Designing an antibody Fv against a Kordiimonas Hpt domain

This site poses a mixed chemical problem. Its helices and a neighboring loop present aromatic and aliphatic side chains close to carboxylates and amides, so a binder has to cover greasy surface without leaving polar groups buried and unpaired. The target is an Hpt domain-containing protein from Kordiimonas, possibly a single domain of the full protein. All structures and binding outcomes here come from computation, not from laboratory measurement.

Target sequence: MSDEDDFAYANDPELIEQFVNWTTEAVEELKTIVSNLAGDEVSTGDAAVRIYDLAHNIKGMGSSFDFPLMTDAGNSLCVYIKNLSGDQPVTQRVVDAHVKVFEVVLTHKIQGSGGEKGDAIRKRLAAIISET

Starting Fv: VH: EVQLQQSGAELVKPGASVKLSCKASGYTFTRYSMHWVKQRPGRGLEWIGRIFPGSGNTKYNLKFKSKATLTVDKPSSTAYMQLSSLTSEDSAVYYCARLDFGPGLRLLYWGQGTTLTVSS VL: QAVVTQESALTTSPGETVTLTCRSSTGLEKHELFLNWVQEKPRHLFTGLIGGASNRVPGVPARFSGSLIGNKAALTITGAQTEDEAIYFCALYINTQLVFGGGTKLTVL

The predicted pose of the binder on its target:
């Protein structure tokens, strides 16, 4: 009962494909938001709200499908957005770094912790956030 | 706009087979699983099975495994359900529904239903 | 296997808050993202309301909200309206199967 139920969703290849498809679309939206910030087409506040929503959803779904690196990167982006003061802009470099991680995980379908490479990615994201 | 247009009502005799259709429009047909659901008065909703149009892969409720066969025609964006060896217990309204993903699973878009009456 | 249980019927009045509940024989805590609510209106008009236990589908009125605590999922309608009279199903996707509750008929008088 408990062992089978813990990852029942991660054992459904078609459901994983739907998760991958949704996450790919979310990543493309993140890229569009960042492009619009560079062009001054979307307010920084509106962008922060949408980026947070997308990251939060990626975080939650990553846990359900045994993609903890996706979950950790989603959480990292959520925390970054939450820590911005009301007048601080969203930094394109930070969002781009997280998008890169999401893309790597999607392209290689990295389930599980990701091992040493996963740990290095987590450290790199923390470093990029601290530099800003 | 996402739409699922189902075939019209069917009146058939016991022992026959019927093939119901569900034509999808407004989205990329191969990216979402299509689910089939049976509704009888007072019996609620019963999940029959699903097909992933991109791969053709199916999963069935065990109760319906020998009753229903799910297929797709990708060029016409149409899902089909064939019901065999019909009995009066098969009289119901049948729906197709698209499983949406994000966030969380949901059956957001439903067809209008096809009424099947099995009568001698 | 999993059995999903809902109230068979509830009655409310316009402007009142009503809560519909959904429970599973196998528990709900680990299945939040796979629990959803569907509304059936007359003439077989089905639409999704809530996905992932609490995520309102775009276009669904804000008076609808979902929650999950322990083994109880809830659909709350804050300020019910006459057009909310419908049958509400919860559905759980578990072990590659969709399992529907029996549906709650909501009457708004």
């Amino acid at each position: 009962m408990s062992d089978e139920d813990d990852f029942a969703y991660a054992n459904d290849p078609e459901l994983i494909e739907q998760f991958v498809n949704w996450t790919t679309e979310a990543v493309e939206e993140l890229k569009t938001i960042v492009s619009n910030l560079a062009g001054d087409e979307v307010s920084t506040g509106d962008a922060a709200v949408r980026i947070y929503d997308l990251a939060h959803n990626i975080k939650g779904m990553g846990s359900s499908f045994d993609f903890p690196l996706m979950t950790d990167a989603g959480n990292s982006l959520c925390v970054y957005i939450k820590n911005l003061s009301g007048d601080q802009p969203v930094t394109q470099r930070v969002v781009d770094a997280h998008v890169k991680v999401f893309e790597v995980v999607l392209t290689h379908k990295i389930q599980g912790s990701g091992g040493e490479k996963g740990d290095a990615i987590r450290k790199r994201l923390a470093a990029i956030i601290s530099e800003t | 706009e996402v739409q699922l247009q189902q075939s019209g009502a069917e009146l058939v005799k016991p022992g026959a087979s019927v093939k119901l259709s569900c034509k999808a429009s407004g989205y990329t047909f191969t990216r979402y699983s299509m689910h089939w659901v049976k509704q009888r008065p007072g019996r609620g909703l019963e999940w029959i099975g699903r097909i992933f149009p991109g791969s053709g892969n199916t999963k069935y409720n065990l109760k319906f495994k020998s009753k229903a066969t799910l297929t797709v025609d990708k060029p016409s964006s149409t899902a089909y359900m064939q019901l065999s060896s019909l009995t009066s217990e098969d009289s119901a309204v049948y729906y197709c529904a698209r499983l949406d993903f994000g966030p969380g699973l949901r059956l957001l878009y439903w067809g209008q239903g096809t009424t099947l009456t099995v009568s001698s | 296997q999993a059995v999903v249980t809902q109230e068979s019927a509830l009655t409310t009045s316009p402007g009142e808050t009503v809560t519909l509940t959904c429970r599973s024989s196998t528990g709900l805590e680990k299945h939040e993202l796979f629990l959803n609510w569907v509304q059936e209106k007359p003439r077989h008009l089905f639409t999704g309301l809530i996905g992932g236990a609490s995520n309102r589908v775009p276009g669904v009125p804000a008076r609808f909200s979902g929650s999950l605590i322990g083994n109880k999922a809830a659909l709350t309608i804050t300020g019910a309206q006459t057009e909310d009279e419908a049958i509400y199903f919860c559905a759980l996707y578990i072990n590659t199967q969709l399992v529907f509750g029996g549906g709650t008929k909501l009457t708004v008088l």

Binder residues carry HC or LC for the heavy or light chain, and residues without a prefix belong to the target. Numbering runs sequentially along each chain rather than following an antibody scheme.

In the starting model, HC F101 of CDR-H3 lies against L15, Q18, F19, M61 and F65. CDR-H2 faces the acidic D12 and E14, while the light chain covers the loop around Y9 and reaches across to M61, S64 and F65. This design is the first running best.

1. The HC F101Y/LC N95D variant is set against the running best, and its predicted binding is inferior. No reliable pose emerges, so there are no new contacts to inspect. Tyrosine may push a hydroxyl into the largely nonpolar patch around HC F101. Meanwhile LC N95 in CDR-L3 only grazes E4, D5 and A8, and an aspartate there could be repelled by the acids. Either substitution could be responsible, and neither is kept.

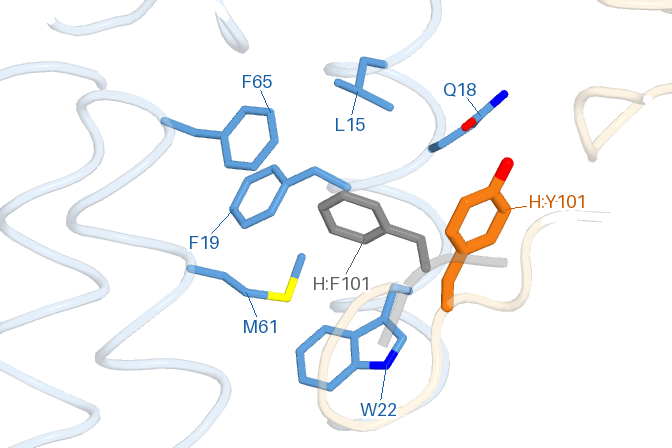
HC F101Y is shown with target L15, Q18, F19, W22, M61 and F65; in the close-ups the old side chain is gray, the new one orange and the target's residues blue. Here and below, any dashes link polar atoms that lie close in one sampled model; some don't hold up in repeat predictions, and the text doesn't count them.

2. Honestly, the HC F52Y mutant looks like an improvement in predicted binding. This CDR-H2 ring rests on E14 before and after, and HC N57 stops packing against that glutamate, so the contacts do not explain the gain. A hydroxyl plausibly suits the polar surroundings of E14, E17 and Q18, although it makes no hydrogen bond at this stage. The substitution joins the running best.

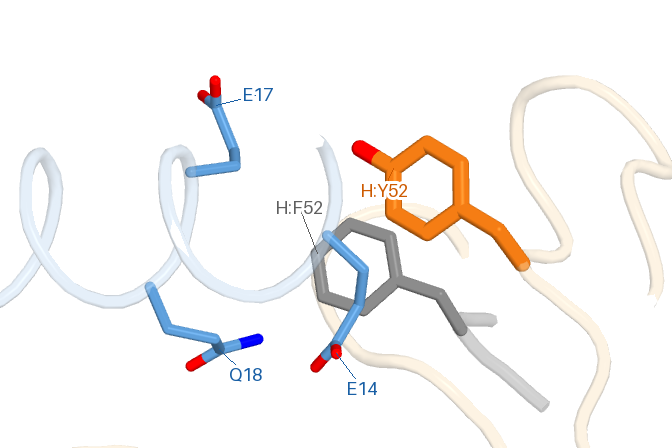
HC F52Y is shown with target E14, E17 and Q18.

3. For LC F34I, the computed affinity declines from the running best. The phenylalanine in CDR-L1 spans Y9, S64 and F65, bridging the target's loop and a helix. With isoleucine, the model cannot settle on a pose. Being hydrophobic is apparently not sufficient here, and shape may matter too. The phenylalanine stays.

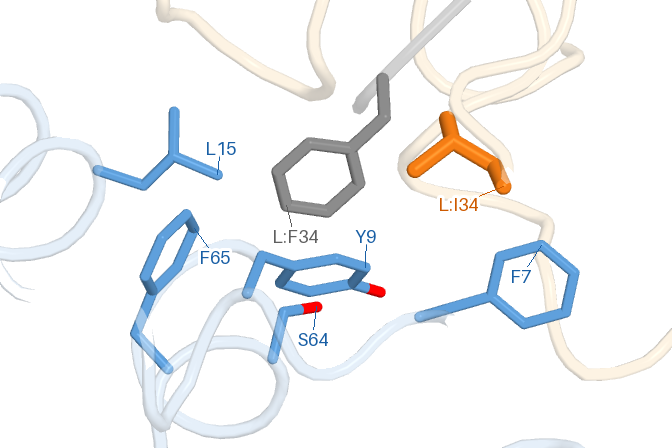
LC F34I is shown with target F7, Y9, L15, S64 and F65.

4. Here LC L33G lowers predicted binding. The CDR-L1 leucine lies against G60 and M61, whereas glycine only brushes S64. HC P103 also comes off W22 and LC F34 off S64, and a new salt bridge from HC R31 to E25 does not make up the difference. Removing the side chain probably costs nonpolar cover and loosens the loop, so the leucine is retained.

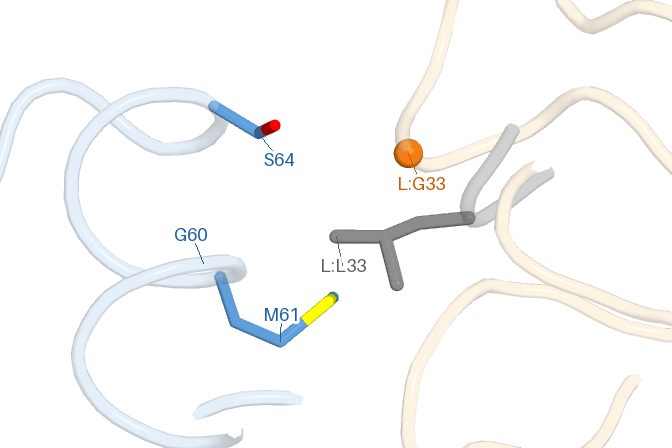
LC L33G is shown with target G60, M61 and S64.

5. In the model, HC D100Y renders the binder less sticky toward the target. The CDR-H3 aspartate hardly reaches Q18, and the tyrosine makes only glancing contact with W22, so the large ring buys almost no interface. Elsewhere, LC Y93 loses its hydrogen bond to D12. The aspartate may help shape its own loop, though the contacts cannot establish that. The substitution is dropped.

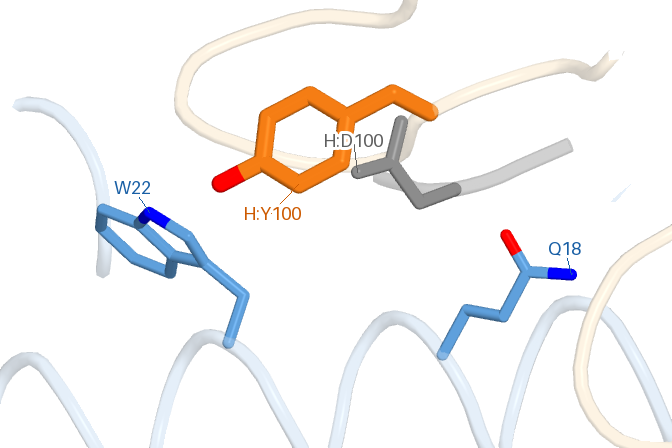
HC D100Y is shown with target Q18 and W22.

6. With HC G102N/P103Y in place, the binder roughly matches the running best in predicted binding. Position 102 of CDR-H3 remains marginal, moving from the edge of W22 to the edge of target N57. The proline packs on W22, N57 and M61; its replacement lies on H56 and G60 and makes a backbone hydrogen bond to target N57. HC R31 and HC Y32 gain contacts along N21, W22 and E25, but HC F101 loses Q18 and F19. This looks like an even trade, and the pair is not carried forward.

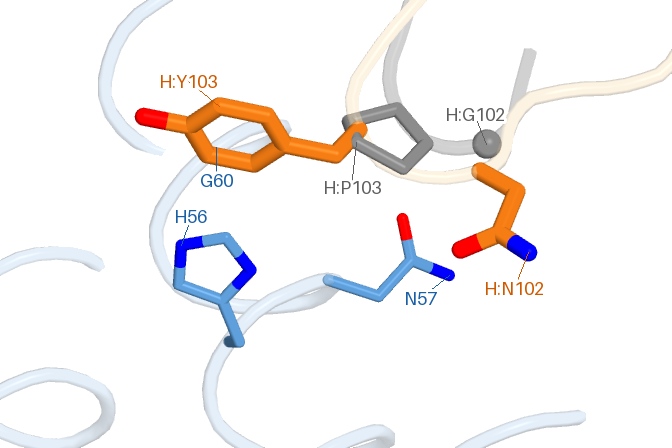
HC G102N/P103Y is shown with target H56, N57 and G60, with the old binder laid onto the new pose.

7. Set against the running best, the HC G102A/LC F34V variant is essentially indistinguishable in computed binding. Alanine, like glycine, just skims W22. The valine keeps Y9 and picks up F7 but gives up S64 and F65, and the pose shifts. HC R50 gains a salt bridge to E14, LC K30 a backbone hydrogen bond to Y9, and LC H31 packing on F7, while LC H31 and LC Y93 lose their hydrogen bonds to Y9. The rearrangement may be why valine passes where isoleucine does not, but the accompanying alanine clouds the comparison. Neither substitution is kept.

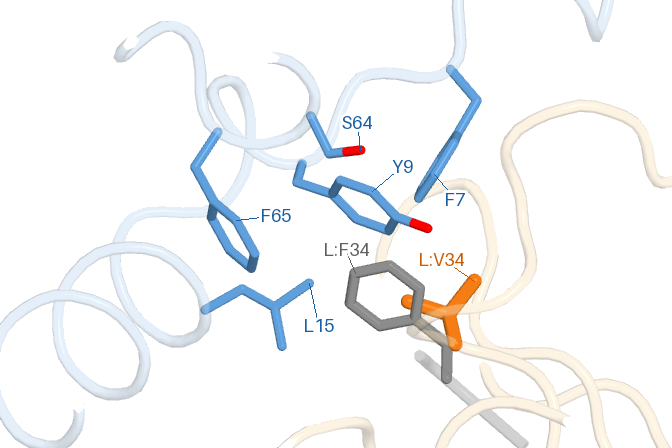
LC F34V is shown with target F7, Y9, L15, S64 and F65.

8. HC S55N looks, by prediction, like a step forward. The serine in CDR-H2 has no consistent contact, whereas asparagine hydrogen-bonds to E14, presumably because the longer side chain brings a donor within reach of the carboxylate. CDR-H1 also engages more fully: HC R31 packs on N21 and forms a salt bridge with E25, and HC S33 adds a backbone hydrogen bond to Q18. HC P103 loses W22 and LC F34 loses S64, but the balance is favorable, and the running best now carries HC F52Y/S55N.

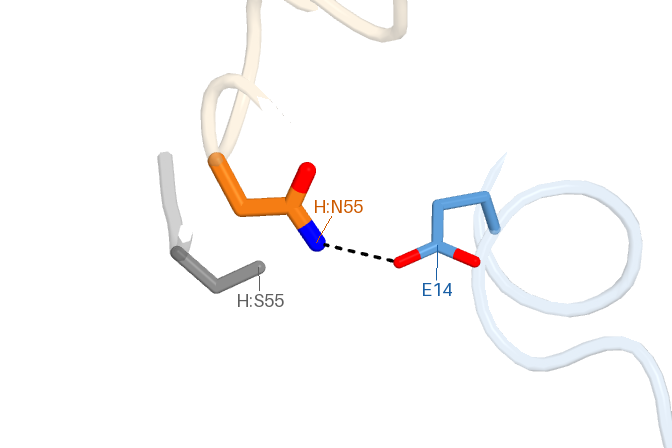
HC S55N is shown with target E14.

9. For HC R50S, predicted affinity shows no real departure from the running best. This CDR-H2 arginine forms salt bridges with D12 and E14 and packs on the latter, and serine does none of that. HC Y52 also loses a hydrogen bond to E17, and LC T96 leaves D12. However, HC K59 steps in with a salt bridge to E14, HC R31 hydrogen-bonds to N21, and LC F34 regains S64. A neighboring cation seems able to cover for the arginine. With nothing gained, the arginine stays.

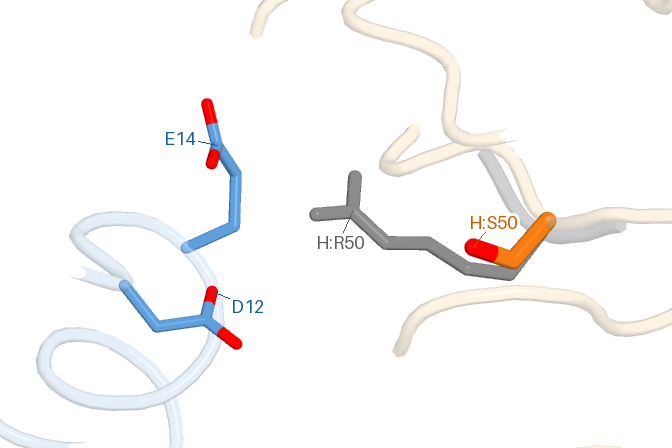
HC R50S is shown with target D12 and E14.

10. Here HC R31D/Y32A sharply lowers predicted binding. In CDR-H1, the arginine packs on N21, makes a backbone hydrogen bond to it and pairs with E25, while the tyrosine rests on Q18 and hydrogen-bonds to E25. The variant has no trustworthy pose. Placing an acid opposite E25 while removing the adjacent ring and its hydroxyl is a likely cause, though the two effects cannot be separated. Both substitutions are discarded.

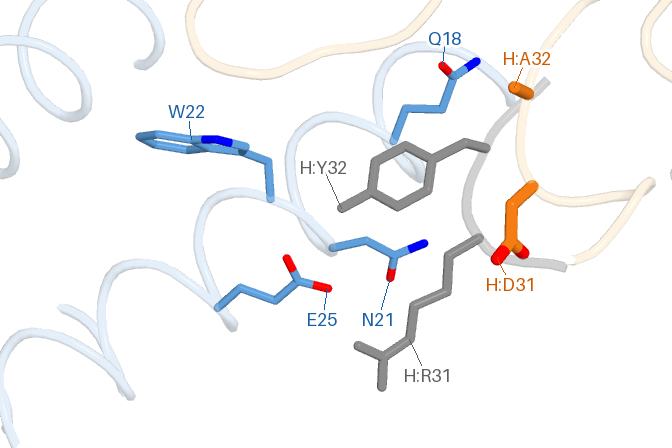
HC R31D/Y32A is shown with target Q18, N21, W22 and E25.

11. HC Y52N/F101S is predicted to leave the binder far less sticky toward the target. By this stage HC Y52 lies along E14, E17 and Q18 and hydrogen-bonds to E17 and N21. HC F101 contacts L15, Q18, F19, W22, M61 and F65, with a backbone hydrogen bond to W22. Small polar side chains could hardly cover the same surface, and no dependable pose is found. The result does not say which ring matters more, and both are retained.

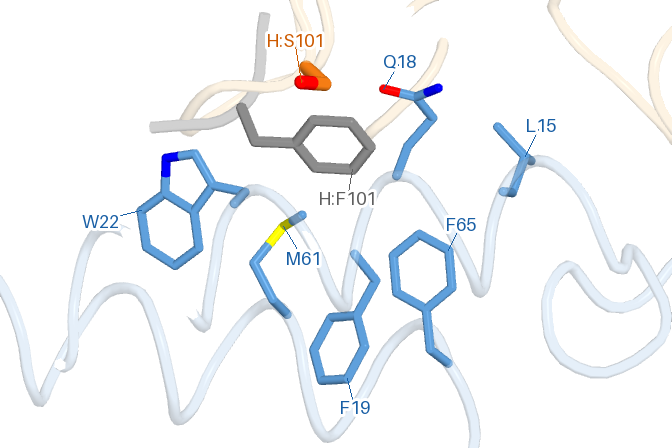
HC F101S is shown with target L15, Q18, F19, W22, M61 and F65.

12. With LC F34W in place, the binder is computed to underperform the running best by a wide margin. Locally little looks amiss, since tryptophan keeps Y9, L15 and F65 and adds S64. The losses lie elsewhere: HC R50 no longer packs on E14, HC F101 loses its backbone hydrogen bond to W22, and LC T96 comes off D12. The bulkier indole may disturb the seating of the whole Fv, although these changes do not fully account for so large a drop. The substitution is set aside.

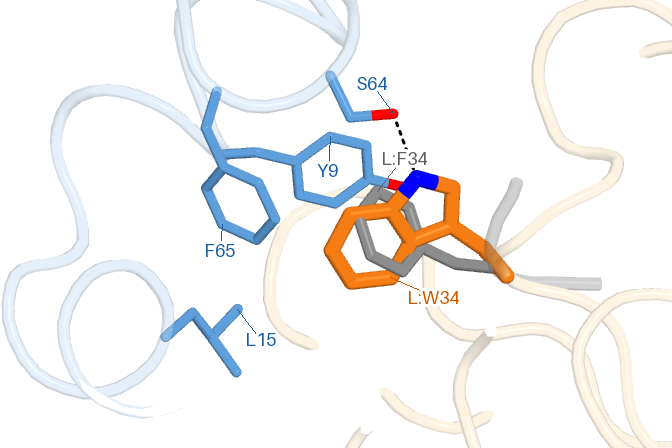
LC F34W is shown with target Y9, L15, S64 and F65.

13. The HC R31H/L105I variant is compared with the running best, and its predicted binding is far superior. Histidine preserves the packing and backbone hydrogen bond at N21, and replaces the salt bridge to E25 with a hydrogen bond. In CDR-H3, the leucine has no steady contact, whereas isoleucine reaches F65, extending the nonpolar contact beside HC F101. LC Y93 loses its backbone hydrogen bond to Y9. A compact partner for E25 and better cover of F65 could each help, but neither is tested alone. Both enter the running best.

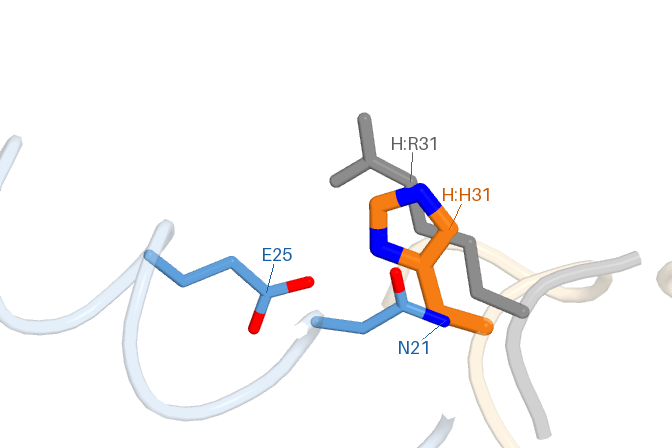
HC R31H is shown with target N21 and E25.

14. Frankly, the HC R50Y/N55Y mutant looks like a step backward in the prediction. HC Y50 still packs on E14 and hydrogen-bonds to it, but the salt bridges to D12 and E14 are gone. HC Y55 gives up the asparagine's hydrogen bond to E14 and scarcely touches E17. Since losing the arginine is tolerated in round 9, charge alone is an incomplete explanation; the lost amide or the bulk of the rings may contribute. The pair is not adopted.

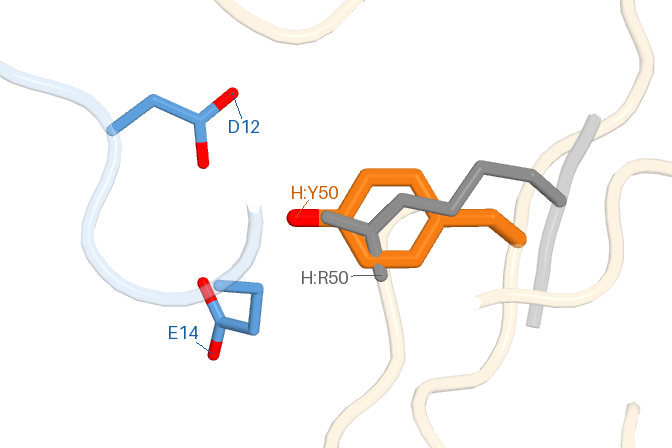
HC R50Y is shown with target D12 and E14.

15. For LC F34M, modelled affinity stays about level with the running best. Phenylalanine now contacts Y9 and L15, methionine keeps only Y9, and HC F101 slips off F65. An aromatic ring is thus not essential in this background, perhaps because a flexible chain can adapt to the space. It brings no benefit either, so phenylalanine remains.

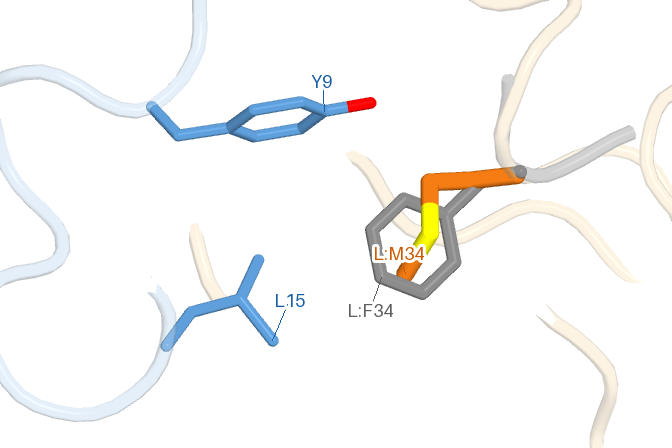
LC F34M is shown with target Y9 and L15.

16. Here HC N57Y/LC Y93D reduces predicted binding. HC N57 in CDR-H2 both packs on E14 and hydrogen-bonds to it; tyrosine keeps only the packing, and HC N55 loses its bond to E14 too. LC Y93 in CDR-L3 hydrogen-bonds to D12 and covers L15, whereas aspartate merely rests on Y9 and brings negative charge toward an acidic loop. LC L33 gains S64, evidently too little to compensate. Either substitution could contribute to the decline, and neither is kept.

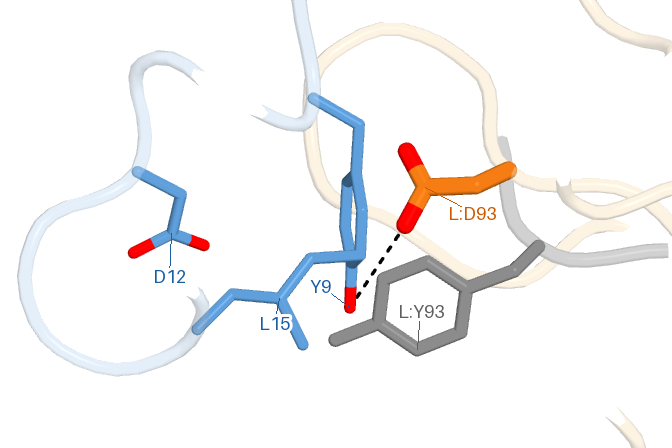
LC Y93D is shown with target Y9, D12 and L15.

The best design overall is the one from round 13, carrying HC R31H/F52Y/S55N/L105I with an unchanged light chain. Its predicted binding is far better than that of the start, and its interface is modelled with confidence.

Final Fv: VH: EVQLQQSGAELVKPGASVKLSCKASGYTFTHYSMHWVKQRPGRGLEWIGRIYPGNGNTKYNLKFKSKATLTVDKPSSTAYMQLSSLTSEDSAVYYCARLDFGPGIRLLYWGQGTTLTVSS VL: QAVVTQESALTTSPGETVTLTCRSSTGLEKHELFLNWVQEKPRHLFTGLIGGASNRVPGVPARFSGSLIGNKAALTITGAQTEDEAIYFCALYINTQLVFGGGTKLTVL

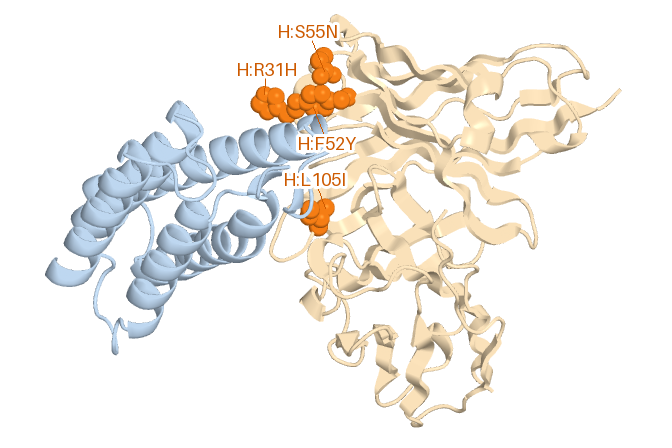
The whole final complex is shown with the target in pale blue, the binder in pale orange and the side chains that differ from the start as orange spheres.

The predictions favor a nonpolar center surrounded by hydrogen-bonding side chains. At the center, phenylalanine at HC 101 covers L15, Q18, F19, W22, M61 and F65, with isoleucine at HC 105 also on F65. Both variants that make HC 101 more polar fare worse, though each carries a second substitution. The acidic D12 and E14 are best met by asparagines at HC 55 and HC 57, tyrosine at LC 93, and a nearby cation such as HC R50. Along the helix from E14 to E25, the models favor HC Y52, HC S33, HC Y32 and HC H31, which combine packing with hydrogen bonds to Q18, N21 and E25.

On the light chain, the predictions favor keeping leucine at LC 33 and a well-fitting hydrophobe at LC 34 against Y9, where phenylalanine or methionine serves and isoleucine or tryptophan does not. They argue against new acids facing this acidic surface, against stripping side chains that cover nonpolar patches, and against added bulk that costs existing hydrogen bonds.